# Changing a nanobody's interface with RNase H

The target is RNase H from Lactobacillales: MIRLYVDASTKGNPGPCGVGIVILKDQEQLQISQPLVHNYTNHEAEFIALITGLNILLEHHWENEWVSIHSDSKIVVQSIEKQYTKKPEFQKLLKGALQQLQKFPLHSLTWIPEKQNQGADHLARQALQKRLKE

The starting nanobody, numbered sequentially rather than by an antibody scheme: DVQLVESGGGVVQPGGSLRLSCVASGYTLDGKYVGWYRQAPGKEREKVAHIIGVDYTYYADSAKGRFTISRDESKNTVYLQMNSLRPEDTAAYYCRARDFIDFEDYWGQGTLVTVSS

All structures and changes in binding described here are predictions, not measurements.

## 1. Y33L/Y56L

The Y33L/Y56L mutant comes out far behind the starting design in the prediction. Binder Y33 in CDR1 hydrogen-bonds to target E59, and Y56 in CDR2 to target H60. The leucines still touch these partners but have no hydroxyl to bond with them, and L56 no longer reaches target I32. Binder V54 also loses its backbone pairing with target S33 and its packing there and on P35, suggesting a wider disturbance of CDR2.

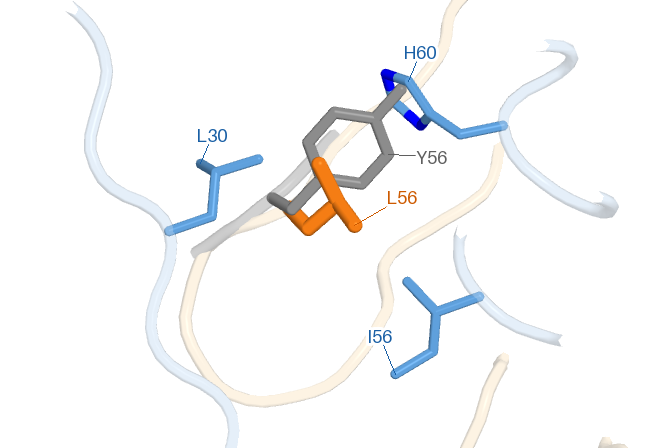
Y56L near target L30, I56 and H60, with the old binder laid onto the new pose (old side chain gray, new orange, target residues blue). In every panel, a dashed line is a polar contact in that particular model; the text counts only contacts that most of the models share.

## 2. D30E/G31D/I52S

Predicted binding is much weaker with D30E/G31D/I52S. In the incumbent, still the starting design, the backbone of G31 hydrogen-bonds to target Q34, and I52 rests on target I56. The mutant cannot be placed reliably, so its contacts are unknown. Losing glycine's flexibility or isoleucine's nonpolar surface could each be costly.

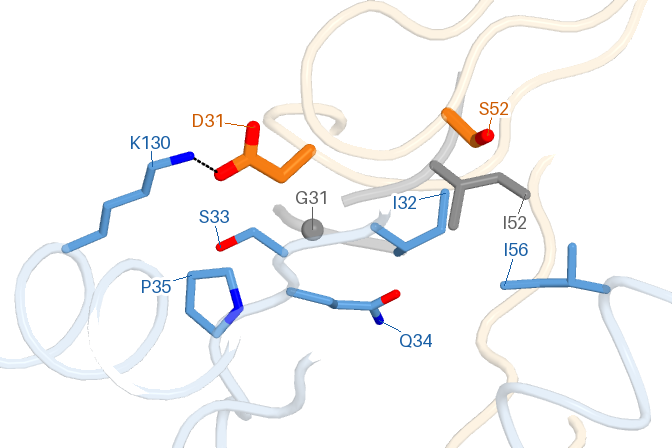
G31D and I52S, with target I32, S33, Q34, P35 and I56.

## 3. D30S/I52F

D30S/I52F is predicted to be severely damaging. Serine removes a negative charge near target E134, and the phenylalanine reaches target I32, Q34 and T52 as well as I56. Both changes look helpful, but binder H50, F100 and F103 lose their packing on target H60, E59 and I51, respectively. Those losses may outweigh the gains, though the contacts do not clearly explain so large a drop.

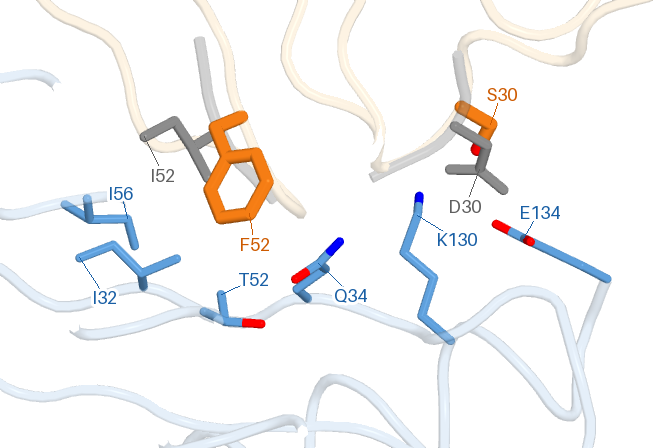
I52F and D30S, with target I32, Q34, T52, I56 and E134.

## 4. D30E/I52R

With D30E/I52R, the prediction falls far behind the incumbent. No dependable bound arrangement emerges. Glutamate keeps the negative charge that lay near target E134, while arginine brings a long, charged side chain to a position that faced target I56, plausibly a poor match for that nonpolar surface.

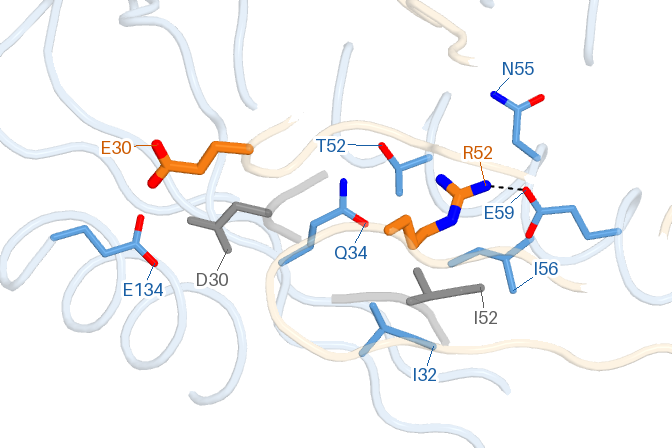
I52R and D30E, with target I32, Q34, I56, E59 and E134.

## 5. Y33K/Y56R

Y33K/Y56R greatly weakens predicted binding. A lysine might seem a natural partner for target E59, but the mutant's position is too uncertain to show any salt bridge. Both aromatic rings are gone, including the one covering target L30 and I32, and flexible, charged side chains probably substitute poorly for that packing.

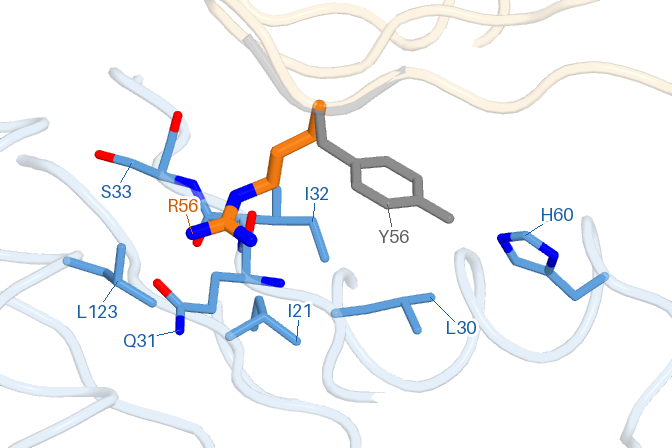
Y56R near target L30, I32 and H60, with the mutant laid onto the earlier design's pose.

## 6. Y56P/I101T

The prediction puts Y56P/I101T far behind the incumbent, with no trustworthy placement on the target. Proline restricts the CDR2 backbone and cannot supply tyrosine's hydrogen bond to target H60. In CDR3, threonine is smaller and more polar than the isoleucine that lay against target I48. Either replacement could be responsible.

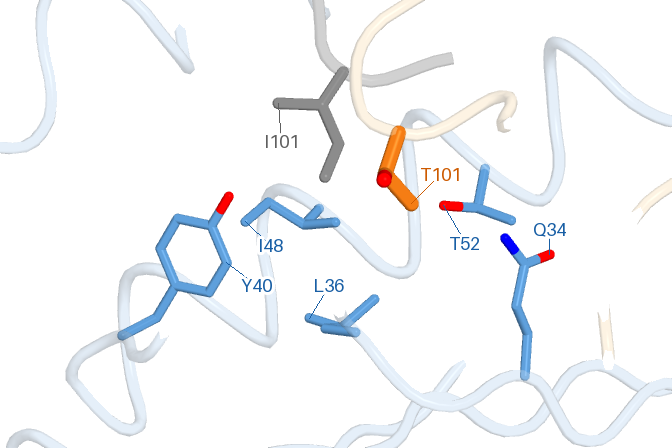
I101T, with target L36, Y40, I48 and T52.

## 7. I52Y/Y56V

I52Y/Y56V is predicted to be highly damaging. How this mutant would sit is unresolved. Valine is probably too short to span target L30, I32 and H60 as binder Y56 does, and the new tyrosine may push a hydroxyl into the nonpolar patch around target I56.

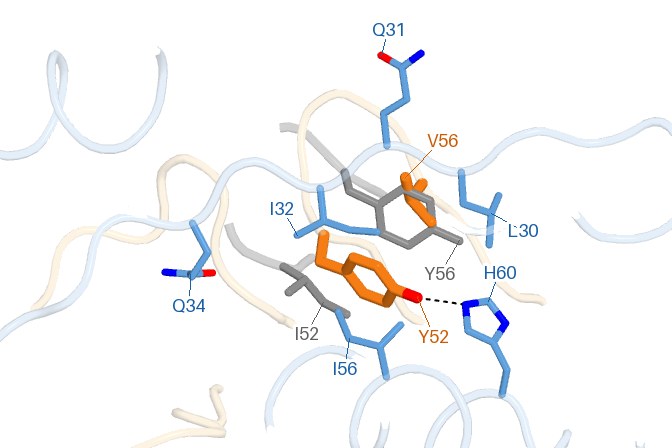
Y56V and I52Y, with target L30, I32, Q34, I56 and H60.

## 8. Y58D/R98K

Predicted binding drops sharply with Y58D/R98K. Binder D58 still touches target H60, though without an aromatic face. K98 keeps the salt bridge to target E59 but loses arginine's hydrogen bond to target N55, and binder R96 loses its own bridge to E59. This thinner polar network may explain the result, but the missing ring could matter too.

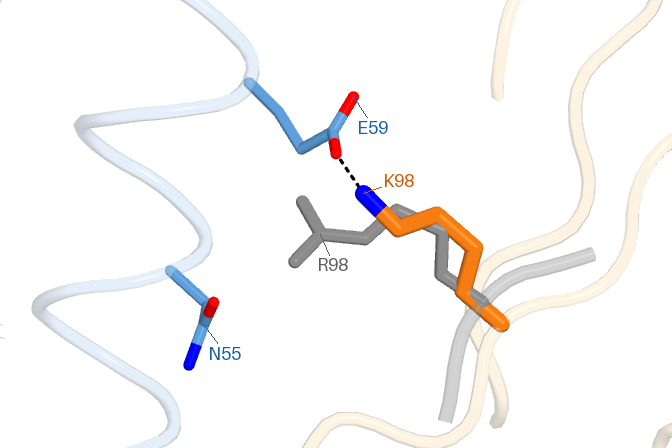
R98K, with target N55 and E59.

## 9. I52T/Y58T/F103L

The I52T/Y58T/F103L mutant trails far behind in the prediction, and the starting design remains the incumbent. Each replacement shrinks a packing side chain: I52 lay on target I56, Y58 on target H60, and F103 on target I51, G96 and Q100. Cumulative loss of packing is a reasonable guess, but there is no reliable complex to check it against.

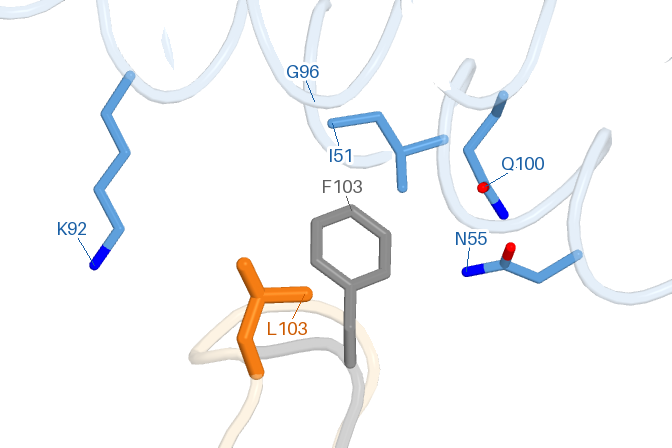
F103L, with target I51, N55, K92, G96 and Q100.

## 10. T28P/K32L/I52F

T28P/K32L/I52F is predicted to be advantageous and becomes the incumbent. Binder P28 packs against target V37, which threonine only grazed, and binder Y27 joins it. L32 makes no lasting contact. F52 bridges the target's strand (I32, Q34) and helix (T52, I56). The backbones of binder D30 and G53 now bond to target Q34 in place of G31, while binder H50 and V54 let go of target H60 and K130.

F52 reaches the same residues in mutant 3, with the opposite outcome, so the accompanying CDR1 replacements seem to matter.

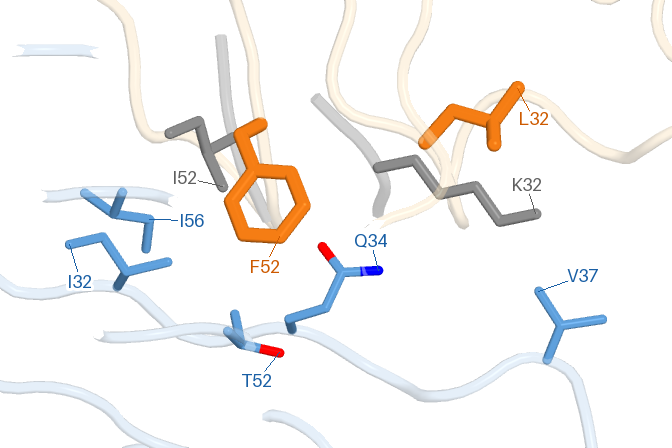
I52F and K32L, with target I32, Q34, V37, T52 and I56.

## 11. P28N/D30N

Predicted binding is weaker for P28N/D30N than for the new incumbent. Binder N30 keeps the backbone bond to target Q34 and removes the like charge near target E134. However, N28 only brushes target V37, and binder Y27 loses its hold there too. The loss of this small hydrophobic cluster is the likelier cause.

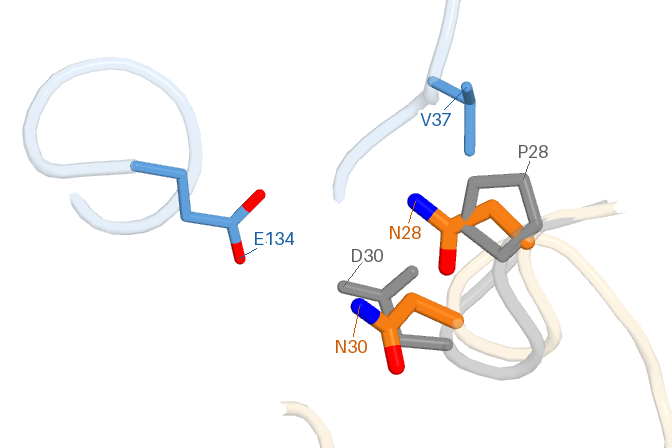
D30N and P28N, with target V37 and E134.

## 12. V54I/F103L

V54I/F103L comes out ahead in the prediction, and both replacements are carried forward. Binder I54 preserves the backbone pairing with target S33 and the packing on S33 and P35, while its longer side chain also reaches target Q126 and K130. L103 keeps target Q100 but gives up I51 and G96, and binder R98 stops packing against target E59. The contacts point to I54 as the source of the gain, although no mutant tests it alone.

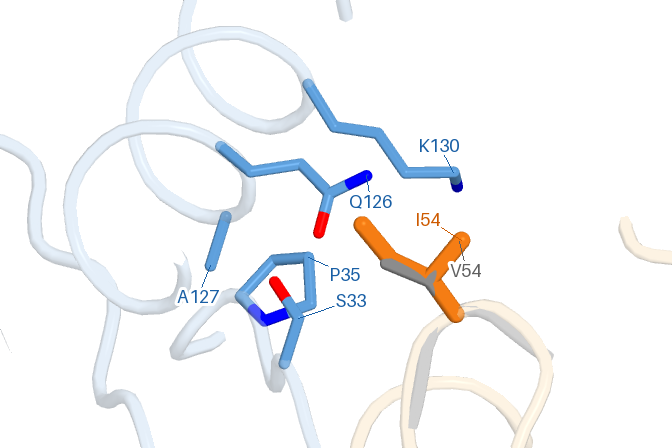
V54I, with target S33, P35, Q126, A127 and K130.

## 13. Y27F/F100Q

Y27F/F100Q is predicted to be very damaging. Binder F27 fails to keep tyrosine's contact with target V37. F100 lay along the target helix at T52, N55 and E59, whereas the glutamine turns to target L36 and bonds to the backbone of P35 and V37. These bonds, and a new salt bridge from binder D102 to target K92, apparently cannot repay the lost aromatic packing.

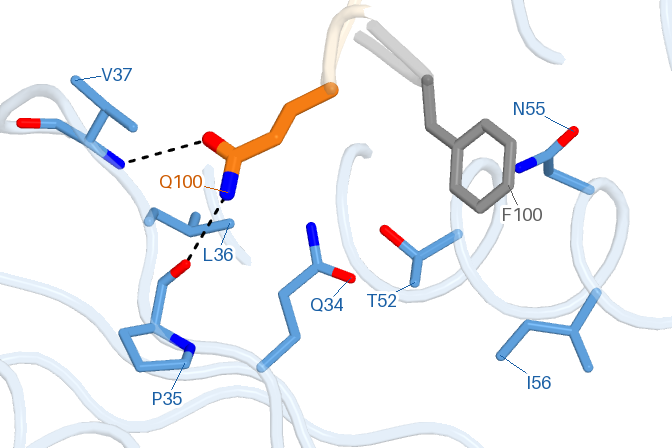
F100Q, with target P35, L36, V37, T52 and N55.

## 14. Y33L/D102N

Predicted binding is stronger with Y33L/D102N, which takes over as the incumbent. Binder L33 still rests on target E59, without tyrosine's hydrogen bond, and N102 bonds to target K92 where aspartate had no steady partner. Binder R98 trades its salt bridge with E59 for a hydrogen bond to target N55. F100 loses its backbone bond to N55 but reaches target I56, and L103 meets target G96.

Y33L also appears in mutant 1, which suggests that Y56L was the main problem there, although the surrounding sequence has since changed.

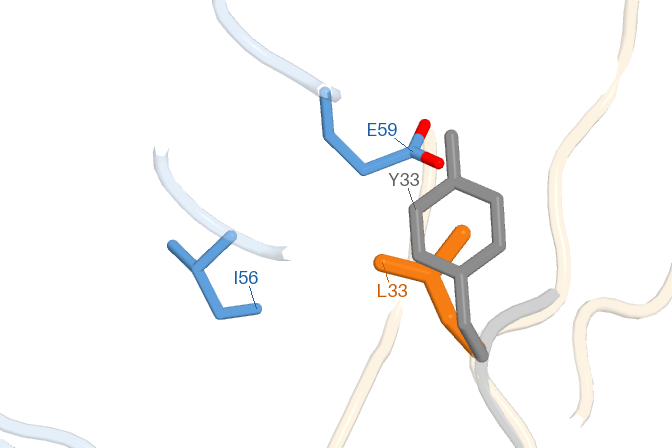
Y33L, with target I56 and E59.

## 15. D30N/F100L

D30N/F100L is predicted to be tolerated, finishing about level, so the incumbent stays. Binder N30 again keeps its backbone bond to target Q34 while shedding the charge near E134. L100 packs only on target N55, adding a backbone bond there but leaving T52 and I56. Binder R98 switches from target N55 back to E59, and N102 and L103 lose target K92 and G96. Gains and losses may roughly cancel.

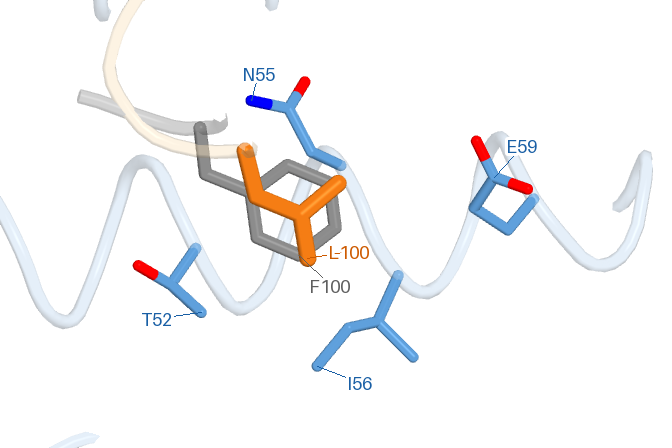
F100L, with target T52, N55, I56 and E59.

## What the target wants from a binder

The best design is mutant 14, which carries T28P/K32L/Y33L/I52F/V54I/D102N/F103L. Its interface is modelled with confidence, and it comes out far ahead of the start in the prediction.

Its sequence: DVQLVESGGGVVQPGGSLRLSCVASGYPLDGLLVGWYRQAPGKEREKVAHIFGIDYTYYADSAKGRFTISRDESKNTVYLQMNSLRPEDTAAYYCRARDFINLEDYWGQGTLVTVSS

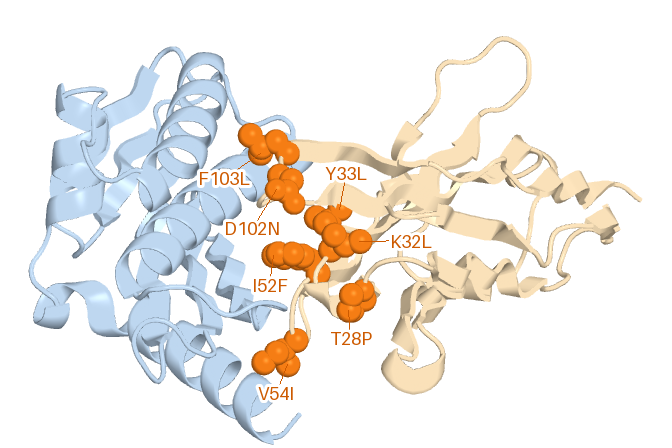
The final complex, with the target pale blue, the binder pale orange and side chains that differ from the start as orange spheres.

The predictions favor large hydrophobic side chains in CDR2, beside the target strand from L30 to P35. Binder F52 spans strand and helix, I54 pairs its backbone with target S33 while reaching Q126 and K130, and Y56 covers target L30 and I32 and bonds to H60, where binder Y58 also rests. In CDR1, they favor Y27 and P28 together against target V37.

Along the target helix, they favor positive side chains with hydrophobic neighbors. Binder K47 and R96 form salt bridges with target E59, R98 bonds to target N55, and L33, F100 and I101 supply packing. Leucine appears acceptable at binder position 100, at least alongside D30N. At the edge, binder N102 offers target K92 a hydrogen bond, and L103 lies on target G96 and Q100.

The predictions disfavor mutants that replace binder Y56 or Y58, or that put polar or charged side chains at binder positions 52, 100 or 101. Removing the charge of binder D30 brings no evident benefit. Because the replacements always come in combinations, these preferences are inferences, but together they favor keeping the hydrophobic packing and backbone pairing intact and adding polar contacts around them.